# Fitting an antibody to a Rotaria homing endonuclease

A phenylalanine on a target helix, met by several heavy-chain side chains at once, is the landmark of this site. The target is a LAGLIDADG homing endonuclease from Rotaria, possibly just one domain, and the binder is an antibody Fv. Every structure and binding effect here is computed, not measured.

Target: MPPFSNRSSSVRYLDLRGFNHFGHCQYYNDQQCSSLIRSPLGNQCEFLVIEVEKRTNIIDLVNKMNNLRSLNVRCRDRNKNDNELIKWLQTRLPSTCSFAKDSKFSNDIRLWIR

Starting antibody: VH: QVQLQESGPGLVKPSETLSLTCTVSGGSISSSDYVWGWIRQPPGKGLEWIGSINHSGKTLYNPSLKSRVTISVDTSKNQFSLKMNSMTAADTAVYYCARAKPFEDDDDSYYGILAFDYWGQGTLVTVSS VL: QSALTQPPSVSGAPGQRVAISCTGSSANLFVIAKVHWYQQLPRTAPKLLIYGNKNRPSGVPDRFSGSQSGTSASLVITGLQPEDEADYFCQSIDLIEKMIVFGTGTKVTVL

Structure prediction before any mutation:
């Protein structure tokens, strides 16, 4: 469980998936990712779950969210092949990033950022 | 053409439970394409979302109201309902039922819209002794 | 308090342009999904005017337009007409609290 009872001012874990409970999926575009990165919540965030439109959005999140330690991401721009996307990311992210597929969500990738 | 109609008492005593029903016609509440919601508006004020329910009975509630709200669906009657406990004068409002689509059509089908495209006429509920 | 902030009122003469902003009220609402807009004529139910930031449902004139940038969205009415005098509400989702949020509302007055 998170150590915080207040979800606004002390939140370090953000789950920004849409209303998947209702089948809603919210893919963040370039501008929305930039807004998150600049925001106080984005700046303090250590663990992020998000859905994004482009693979380049993943690069921006990892490089620009200074406190980010873990990213669980679903990318619309995966061409139905997670292995190709993971290879693409590996050549563009620091070698200290670790990757895994999230088998519970066929389109999700988990990154450990160090 | 989808139509929604609220029904229920217009007057509720303080501390009692409000019970409203929304009857859907021209469409099916069993459809997985839509989400069904309750929204209220105090006289002269803004809109407040109360909660929503889908065809399978899964619900989502406004956290500030969740402890006293229950939304349910009756697919055999093509209806969904609102119960709100412990009514006070602050709960006096026009209550609307409405339909929302959780997905966009076309190439954006994976984006949630959650826009309420059809609304009932609304029913005024007054809480008064 | 999850709310989207709108100006309480805007006004314009017939034929003019008015704009209504819709802004996340705190850092915790800054990441807003798609924004929708509703027109509410006096003593009527809200009517969907714009959905998905910029899309007009059938029957909505093209003088109504919407846009979104960052945590802020805008509804613009060009060629303002007397029948546009109404209350306007934006609506989005608070993805942190997992709730649907309406704006505070803007009264448009046609002078």
């Amino acid at each position: 469980m998170p150590p915080f009872s207040n979800r606004s001012s002390s939140v370090r874990y953000l789950d920004l998936r849409g209303f998947n409970h209702f089948g809603h999926c919210q893919y963040y575009n370039d501008q929305q990712c930039s807004s998150l990165i600049r925001s106080p919540l984005g700046n303090q965030c250590e663990f992020l779950v998000i859905e994004v439109e482009k693979r380049t959005n993943i690069i921006d999140l990892v490089n620009k969210m200074n406190n980010l330690r873990s990213l669980n991401v679903r990318c619309r721009d995966r061409n139905k092949n997670d292995n190709e996307l993971i290879k693409w990311l590996q050549t563009r992210l620091p070698s200290t990033c670790s990757f895994a597929k999230d088998s519970k969500f066929s389109n999700d990738i988990r990154l450990w950022i160090r | 053409q989808v139509q929604l109609q609220e029904s229920g008492p217009g007057l509720v005593k303080p501390s009692e439970t409000l019970s409203l029903t929304c009857t859907v016609s021209g469409g099916s509440i069993s459809s997985s394409d839509y989400v069904w919601g309750w929204i209220r508006q105090p006289p002269g004020k803004g809109l407040e979302w109360i909660g929503s329910i889908n065809h399978s009975g899964k619900t989502l509630y406004n956290p500030s109201l969740k402890s006293r709200v229950t939304i349910s669906v009756d697919t055999s009657k093509n209806q969904f309902s609102l119960k709100m406990n412990s009514m006070t004068a602050a709960d006096t409002a026009v209550y609307y039922c409405a339909r929302a689509k959780p997905f966009e059509d076309d190439d954006d089908s994976y984006y949630g819209i959650l826009a309420f495209d059809y609304w009932g006429q609304g029913t005024l509920v007054t809480v008064s002794s | 308090q999850s709310a989207l902030t709108q100006p309480p009122s805007v006004s314009g003469a017939p034929g003019q342009r008015v704009a209504i902003s819709c802004t996340g009220s705190s850092a915790n609402l800054f990441v807003i999904a798609k924004v929708h807009w509703y027109q509410q004529l006096p003593r009527t139910a809200p009517k969907l005017l714009i959905y998905g930031n910029k899309n007009r449902p059938s029957g909505v004139p093209d003088r109504f337009s919407g846009s979104q940038s960052g945590t802020s969205a805008s509804l613009v009415i060009t060629g303002l007409q007397p029948e546009d005098e109404a209350d306007y509400f934006c609506q989005s989702i608070d993805l942190i609290e997992k709730m649907i949020v309406f704006g505070t509302g803007t009264k448009v007055t046609v002078l």

Numbering runs sequentially along each chain. Residues without a heavy-chain or light-chain label belong to the target. Each candidate is compared with the working design, the best so far.

## 1. What do heavy-chain N54Y and F103L do with light-chain K98M and I100F?

Heavy-chain Asn54 packs on Phe22, while heavy-chain Phe103 has no steady contact. Light-chain Lys98 hydrogen-bonds to the Asp15 and Arg17 backbone, and light-chain Ile100 grazes Phe19.

Result: Predicted affinity falls, with no reliable pose, and the starting design stays. Methionine cannot make lysine's side-chain hydrogen bonds, but any of these changes could be responsible.

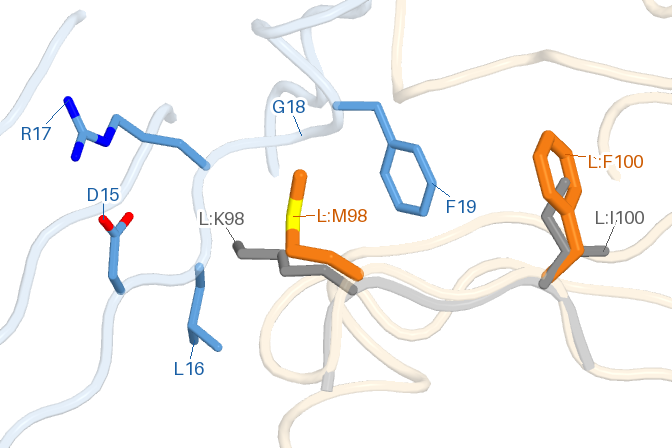
Light-chain K98M and I100F, overlaid on the earlier pose near Asp15, Arg17 and Phe19, with old side chains gray, new ones orange and target residues blue. Only one of the repeated predictions is pictured each time, with dashes for its possible hydrogen bonds; some don't hold up in repeat predictions, and the text doesn't count them.

## 2. How do heavy-chain D107S and light-chain V31N and L95G fare?

Heavy-chain Asp107 has no stable contact. Light-chain Val31 brushes Leu36, and light-chain Leu95 rests on Tyr28.

Result: A predicted loss, so nothing is kept. The binding arrangement becomes uncertain, perhaps because both light-chain changes remove hydrophobic surface.

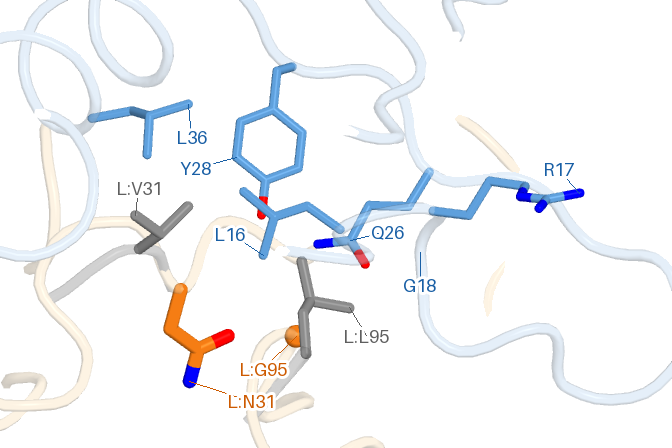
Light-chain L95G and V31N near Tyr28 and Leu36.

## 3. What follows from heavy-chain D108H and light-chain L95I?

Heavy-chain Asp108 holds no steady contact, while light-chain Leu95 packs on Tyr28.

Result: Predicted affinity holds level, and neither change is kept. In a shifted pose, the isoleucine only skims Leu16 and Tyr28, and the histidine finds no partner. Light-chain Leu29 gains packing on Phe4 and light-chain Glu97 a salt bridge with Arg7, possibly compensating.

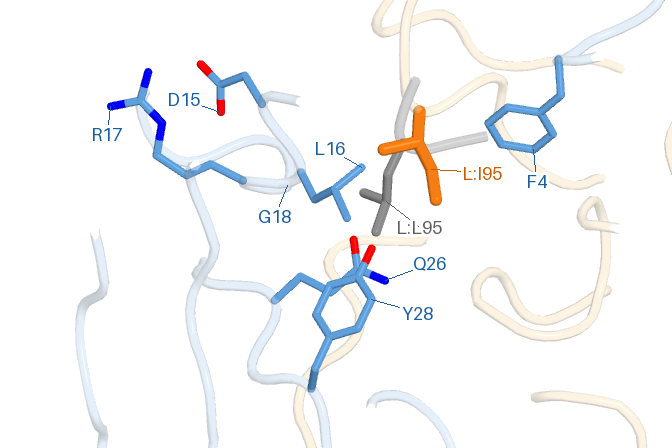
Light-chain L95I near Leu16 and Tyr28.

## 4. What about light-chain N28Y and F30V?

Light-chain Asn28 lies against Leu41, and light-chain Phe30 has no lasting contact.

Result: Predicted affinity is about the same, so the working design stands. The pose moves, the tyrosine only grazes Leu41, and the valine has no steady partner. Neither position seems decisive here.

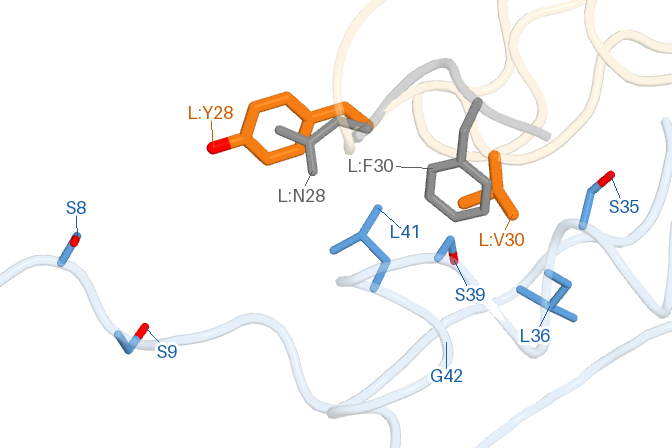
Light-chain N28Y and F30V near Leu36 and Leu41.

## 5. Do heavy-chain K58D and light-chain I96V matter?

Heavy-chain Lys58 packs on His21, and light-chain Ile96 on Leu41.

Result: There is no clear predicted change, and both are set aside. The aspartate's backbone hydrogen-bonds to His21, while the shorter valine brushes Arg7 and Leu41. As the pose shifts, heavy-chain packing moves partly from Phe22 to His21, apparently an even trade.

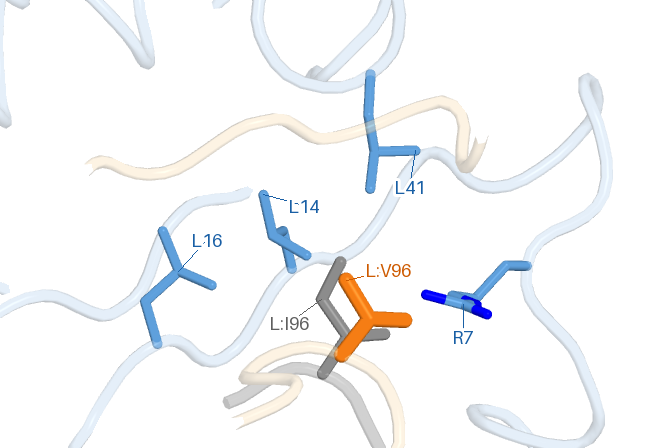
Light-chain I96V near Arg7 and Leu41.

## 6. What comes of heavy-chain S52K with light-chain F30L and K34N?

Heavy-chain Ser52 sits against Phe22. Light-chain Phe30 has no steady contact, and light-chain Lys34 brushes Gln26.

Result: Predicted affinity falls, no dependable pose emerges, and the candidate is dropped. A long, charged lysine may fit poorly against Phe22, though that change is not tested alone.

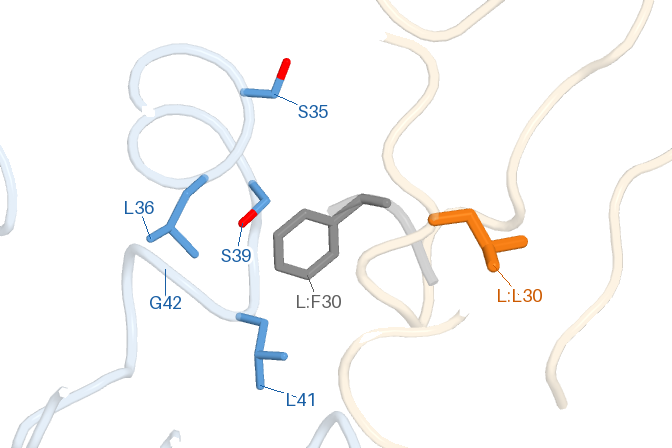
Light-chain F30L near Leu36 and Leu41.

## 7. How does heavy-chain G112N pair with light-chain F30V?

The backbone of heavy-chain Gly112 hydrogen-bonds to His24. Light-chain Phe30 has no stable partner.

Result: Predicted affinity rises, making this the working design. In a shifted pose, the asparagine forms a backbone-to-backbone hydrogen bond with Gly23. Light-chain Ile93 gains packing on His24, and light-chain Leu95 on Gln26. The valine makes no steady contact, so a reseated CDR-H3 is the likelier, though unproven, explanation.

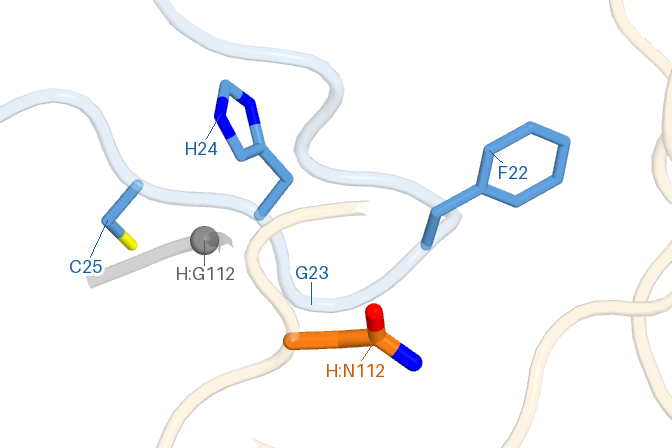
Heavy-chain G112N beside Gly23 and His24.

## 8. What happens with heavy-chain Y110D and light-chain A33L?

Heavy-chain Tyr110 now lacks a steady contact, and light-chain Ala33 just reaches Gln26.

Result: The pair brings a predicted loss and is discarded. With no trustworthy pose, the contacts cannot explain why.

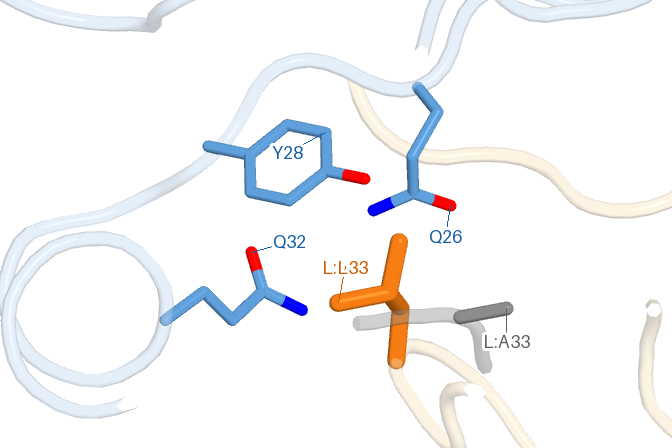
Light-chain A33L, overlaid on the earlier pose near Gln26 and Tyr28.

## 9. What about heavy-chain A100L and Y111N with light-chain A33L and I100L?

Heavy-chain Ala100 has no stable contact, and heavy-chain Tyr111 packs on Cys25. Light-chain Ala33 grazes Gln26, and light-chain Ile100 grazes Phe19.

Result: A predicted gain, and all four are carried forward. The pose shifts, and heavy-chain Asn111 packs on Gln26 and Tyr27, hydrogen-bonding to the latter's backbone. Light-chain Leu33 and Leu100 settle on Gln26 and Phe19, while heavy-chain Leu100 brushes Phe22. Heavy-chain Tyr110 gains Tyr27 and Arg76.

Closer packing and the hydrogen bond may outweigh the costs: heavy-chain Leu114 loses its packing on both phenylalanines, and heavy-chain Asp108 approaches the like-charged Glu53.

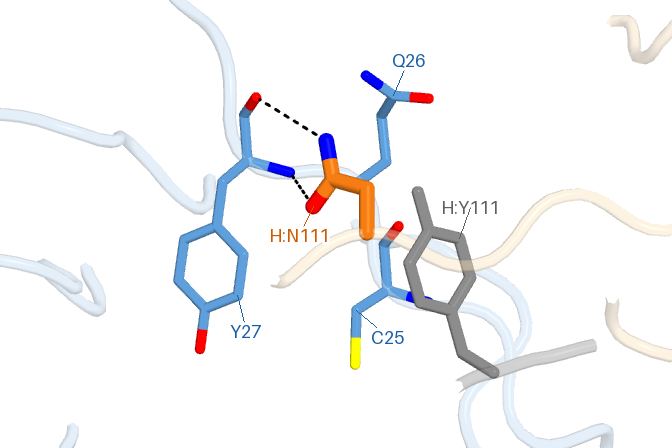
Heavy-chain Y111N beside Cys25, Gln26 and Tyr27, with the earlier binder overlaid on the new pose.

## 10. How do heavy-chain K58I and Y110D combine with light-chain I93P?

Heavy-chain Lys58 packs on His21, heavy-chain Tyr110 on Tyr27 and Arg76, and light-chain Ile93 on Phe19 and His24.

Result: Predicted affinity is essentially unchanged, and nothing is adopted. The isoleucine and proline keep their predecessors' partners. The aspartate trades Tyr27 packing for a salt bridge with Arg76, perhaps of similar worth.

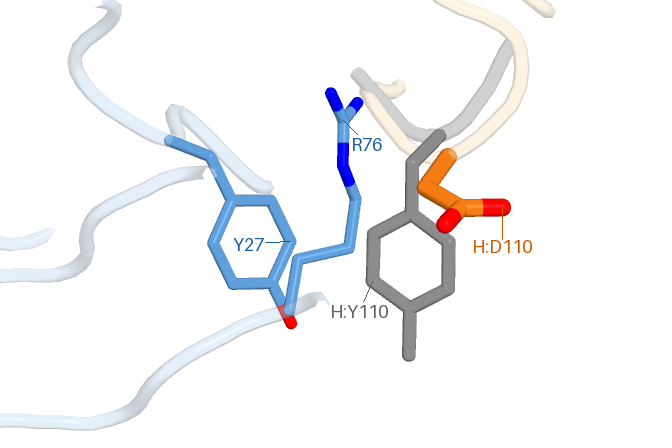
Heavy-chain Y110D near Tyr27 and Arg76.

## 11. What do heavy-chain D108A and N111W do with light-chain I32M and L33N?

Heavy-chain Asp108 forms a salt bridge with Arg76 while lying near Glu53. Heavy-chain Asn111 packs on Gln26 and Tyr27 and bonds to the Tyr27 backbone. Light-chain Ile32 makes a backbone hydrogen bond to Gln32, and light-chain Leu33 packs on Gln26.

Result: Predicted affinity falls sharply, and the working design stays. The pose moves, the alanine loses the salt bridge, and the tryptophan packs on Tyr27 without the hydrogen bond. Light-chain Asn33 only skims Gln26. The methionine adds contacts with Gln26, Tyr28 and Leu36, apparently too little to offset these combined losses.

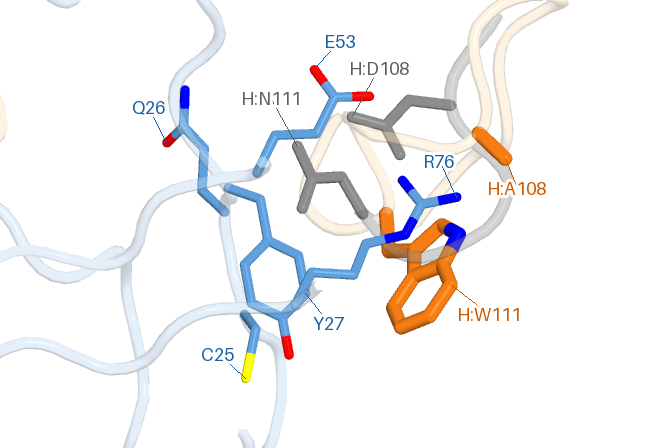
Heavy-chain N111W and D108A near Tyr27, Glu53 and Arg76.

## 12. What follows from heavy-chain N112Q and L114T?

Heavy-chain Asn112 hydrogen-bonds to the Gly23 backbone, and heavy-chain Leu114 rests on His24.

Result: A predicted loss rules the pair out. Both new residues merely brush the stretch around Gly23 and His24. Glutamine's extra carbon may misplace the amide, and threonine offers less hydrophobic reach than leucine.

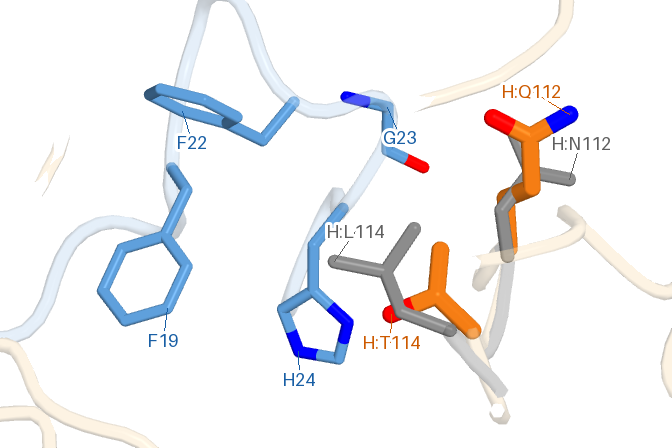
Heavy-chain N112Q and L114T beside Phe22, Gly23 and His24.

## 13. How do heavy-chain S52A, P102L and L114M fare?

Heavy-chain Ser52 packs on Phe22, heavy-chain Pro102 grazes Gly23, and heavy-chain Leu114 lies on His24.

Result: Predicted affinity rises, and all three enter the working design. The alanine keeps Phe22, the leucine packs on Gly23, and the flexible methionine spans Phe19, Phe22 and His24. Heavy-chain Asn112 adds a hydrogen bond to the Cys25 backbone, though light-chain Ile93 loses His24. Fuller nonpolar coverage of this aromatic patch probably helps.

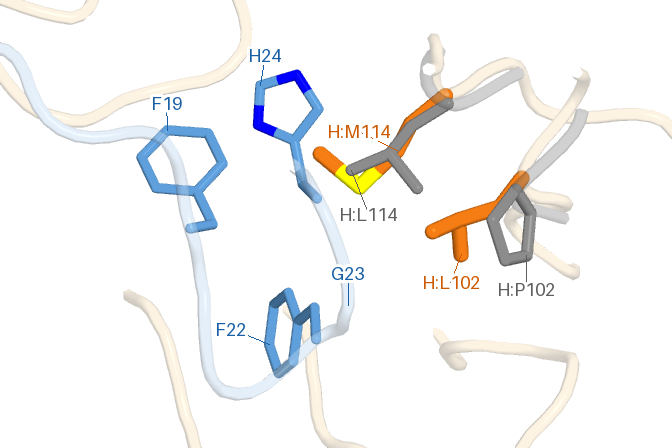
Heavy-chain L114M and P102L near Phe19, Phe22, Gly23 and His24.

## 14. What happens with heavy-chain Y110D and light-chain K34P?

Heavy-chain Tyr110 packs on Arg76, and light-chain Lys34 has no steady contact.

Result: Both are kept for a predicted gain. The aspartate still packs on Arg76, and the proline brushes Gln26. Light-chain Leu29 gains Leu36 and light-chain Ile32 engages Gln32, while light-chain Lys98 loses its Arg17 bond. Since Y110D brings no predicted gain in candidates 8 and 10, proline may be helping by shaping CDR-L1, but the backgrounds differ.

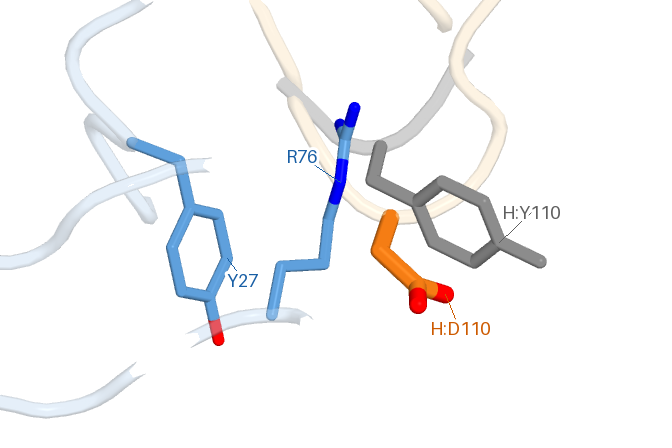
Heavy-chain Y110D near Tyr27 and Arg76.

## 15. What about heavy-chain I53M and D110S with light-chain K98Y?

Heavy-chain Ile53 grazes Phe22, and heavy-chain Asp110 packs on Arg76. Light-chain Lys98 bonds to the Asp15 backbone and lies on Phe19.

Result: Predicted affinity falls, so none is kept. The methionine and serine retain the old contacts, and the tyrosine keeps Phe19 but bonds to the Gly18 backbone instead. Losing the negative charge beside Arg76, or the Asp15 bond, may be the cost.

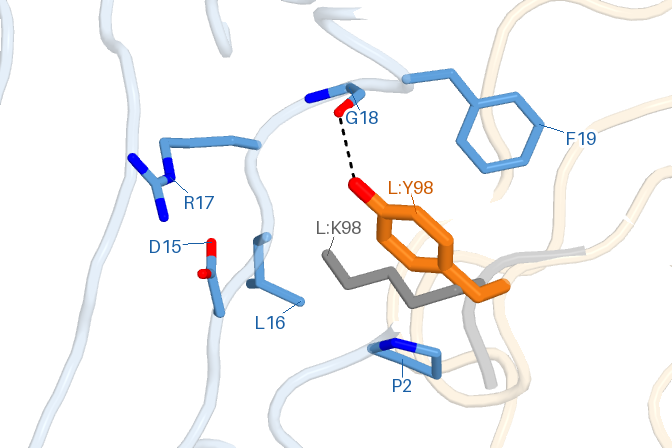
Light-chain K98Y near Asp15, Gly18 and Phe19.

## 16. What comes of heavy-chain L60R and light-chain I32S?

Heavy-chain Leu60 packs on Phe19 and Phe22. Light-chain Ile32 packs on Gln32 and Ser35, with a backbone hydrogen bond to Gln32.

Result: The outcome is a predicted loss, leaving the working design intact. The arginine still touches both rings but may bring charge to a spot better suited to leucine. The serine keeps the hydrogen bond and loses the packing, and light-chain Leu95 loses Phe19.

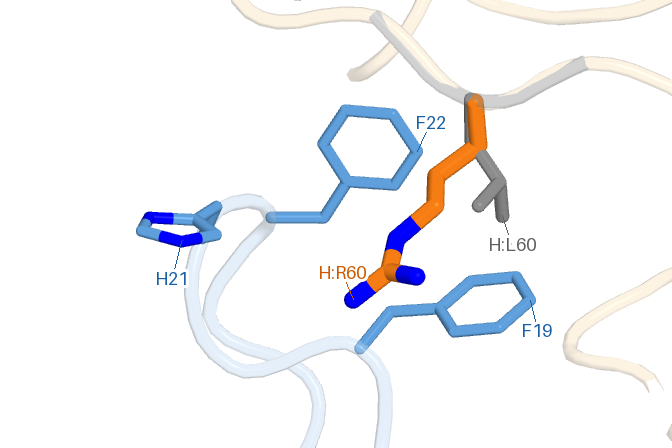
Heavy-chain L60R near Phe19 and Phe22.

## What does this target want from a binder?

Candidate 14 is best overall, with a confidently modelled interface and far higher predicted affinity than the start.

Final antibody: VH: QVQLQESGPGLVKPSETLSLTCTVSGGSISSSDYVWGWIRQPPGKGLEWIGAINHSGKTLYNPSLKSRVTISVDTSKNQFSLKMNSMTAADTAVYYCARLKLFEDDDDSDNNIMAFDYWGQGTLVTVSS VL: QSALTQPPSVSGAPGQRVAISCTGSSANLVVILPVHWYQQLPRTAPKLLIYGNKNRPSGVPDRFSGSQSGTSASLVITGLQPEDEADYFCQSIDLIEKMLVFGTGTKVTVL

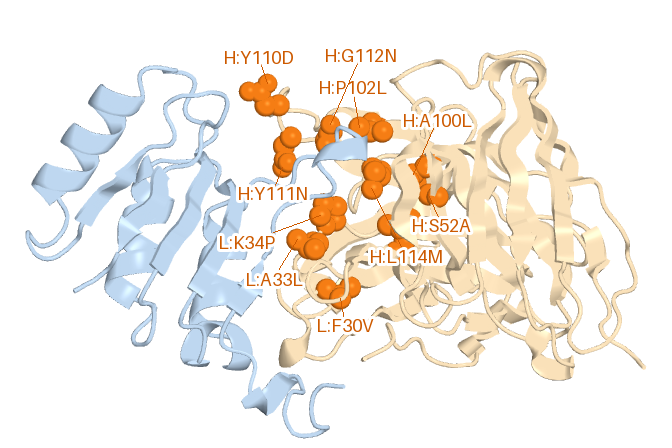
The final complex, with the target pale blue, the binder pale orange and side chains that differ from the start as orange spheres.

The predictions favor mostly nonpolar cover for Phe19, Phe22, Gly23 and His24, supplied by heavy-chain Val35, Ala52, Leu60, Leu102 and Met114 and light-chain Ile93 and Leu95. Along the target backbone they favor short amides: heavy-chain Asn54 bonds to His21, heavy-chain Asn112 to Gly23 and Cys25, and heavy-chain Asn111 to Tyr27.

Around this core, they favor light-chain Lys98 at the Asp15 backbone and aliphatic light-chain residues at 29, 32, 33 and 96, covering Gln26, Tyr28, Gln32, Ser35, Leu36 and Leu41. Aspartate at heavy-chain 110 can suit Arg76, depending on context.

Predicted losses accompany long, charged side chains at heavy-chain 52 or 60, larger replacements for those three asparagines, and small or polar substitutes for the packing residues. All these changes come in groups, so the pattern is firmer than the verdict on any single residue.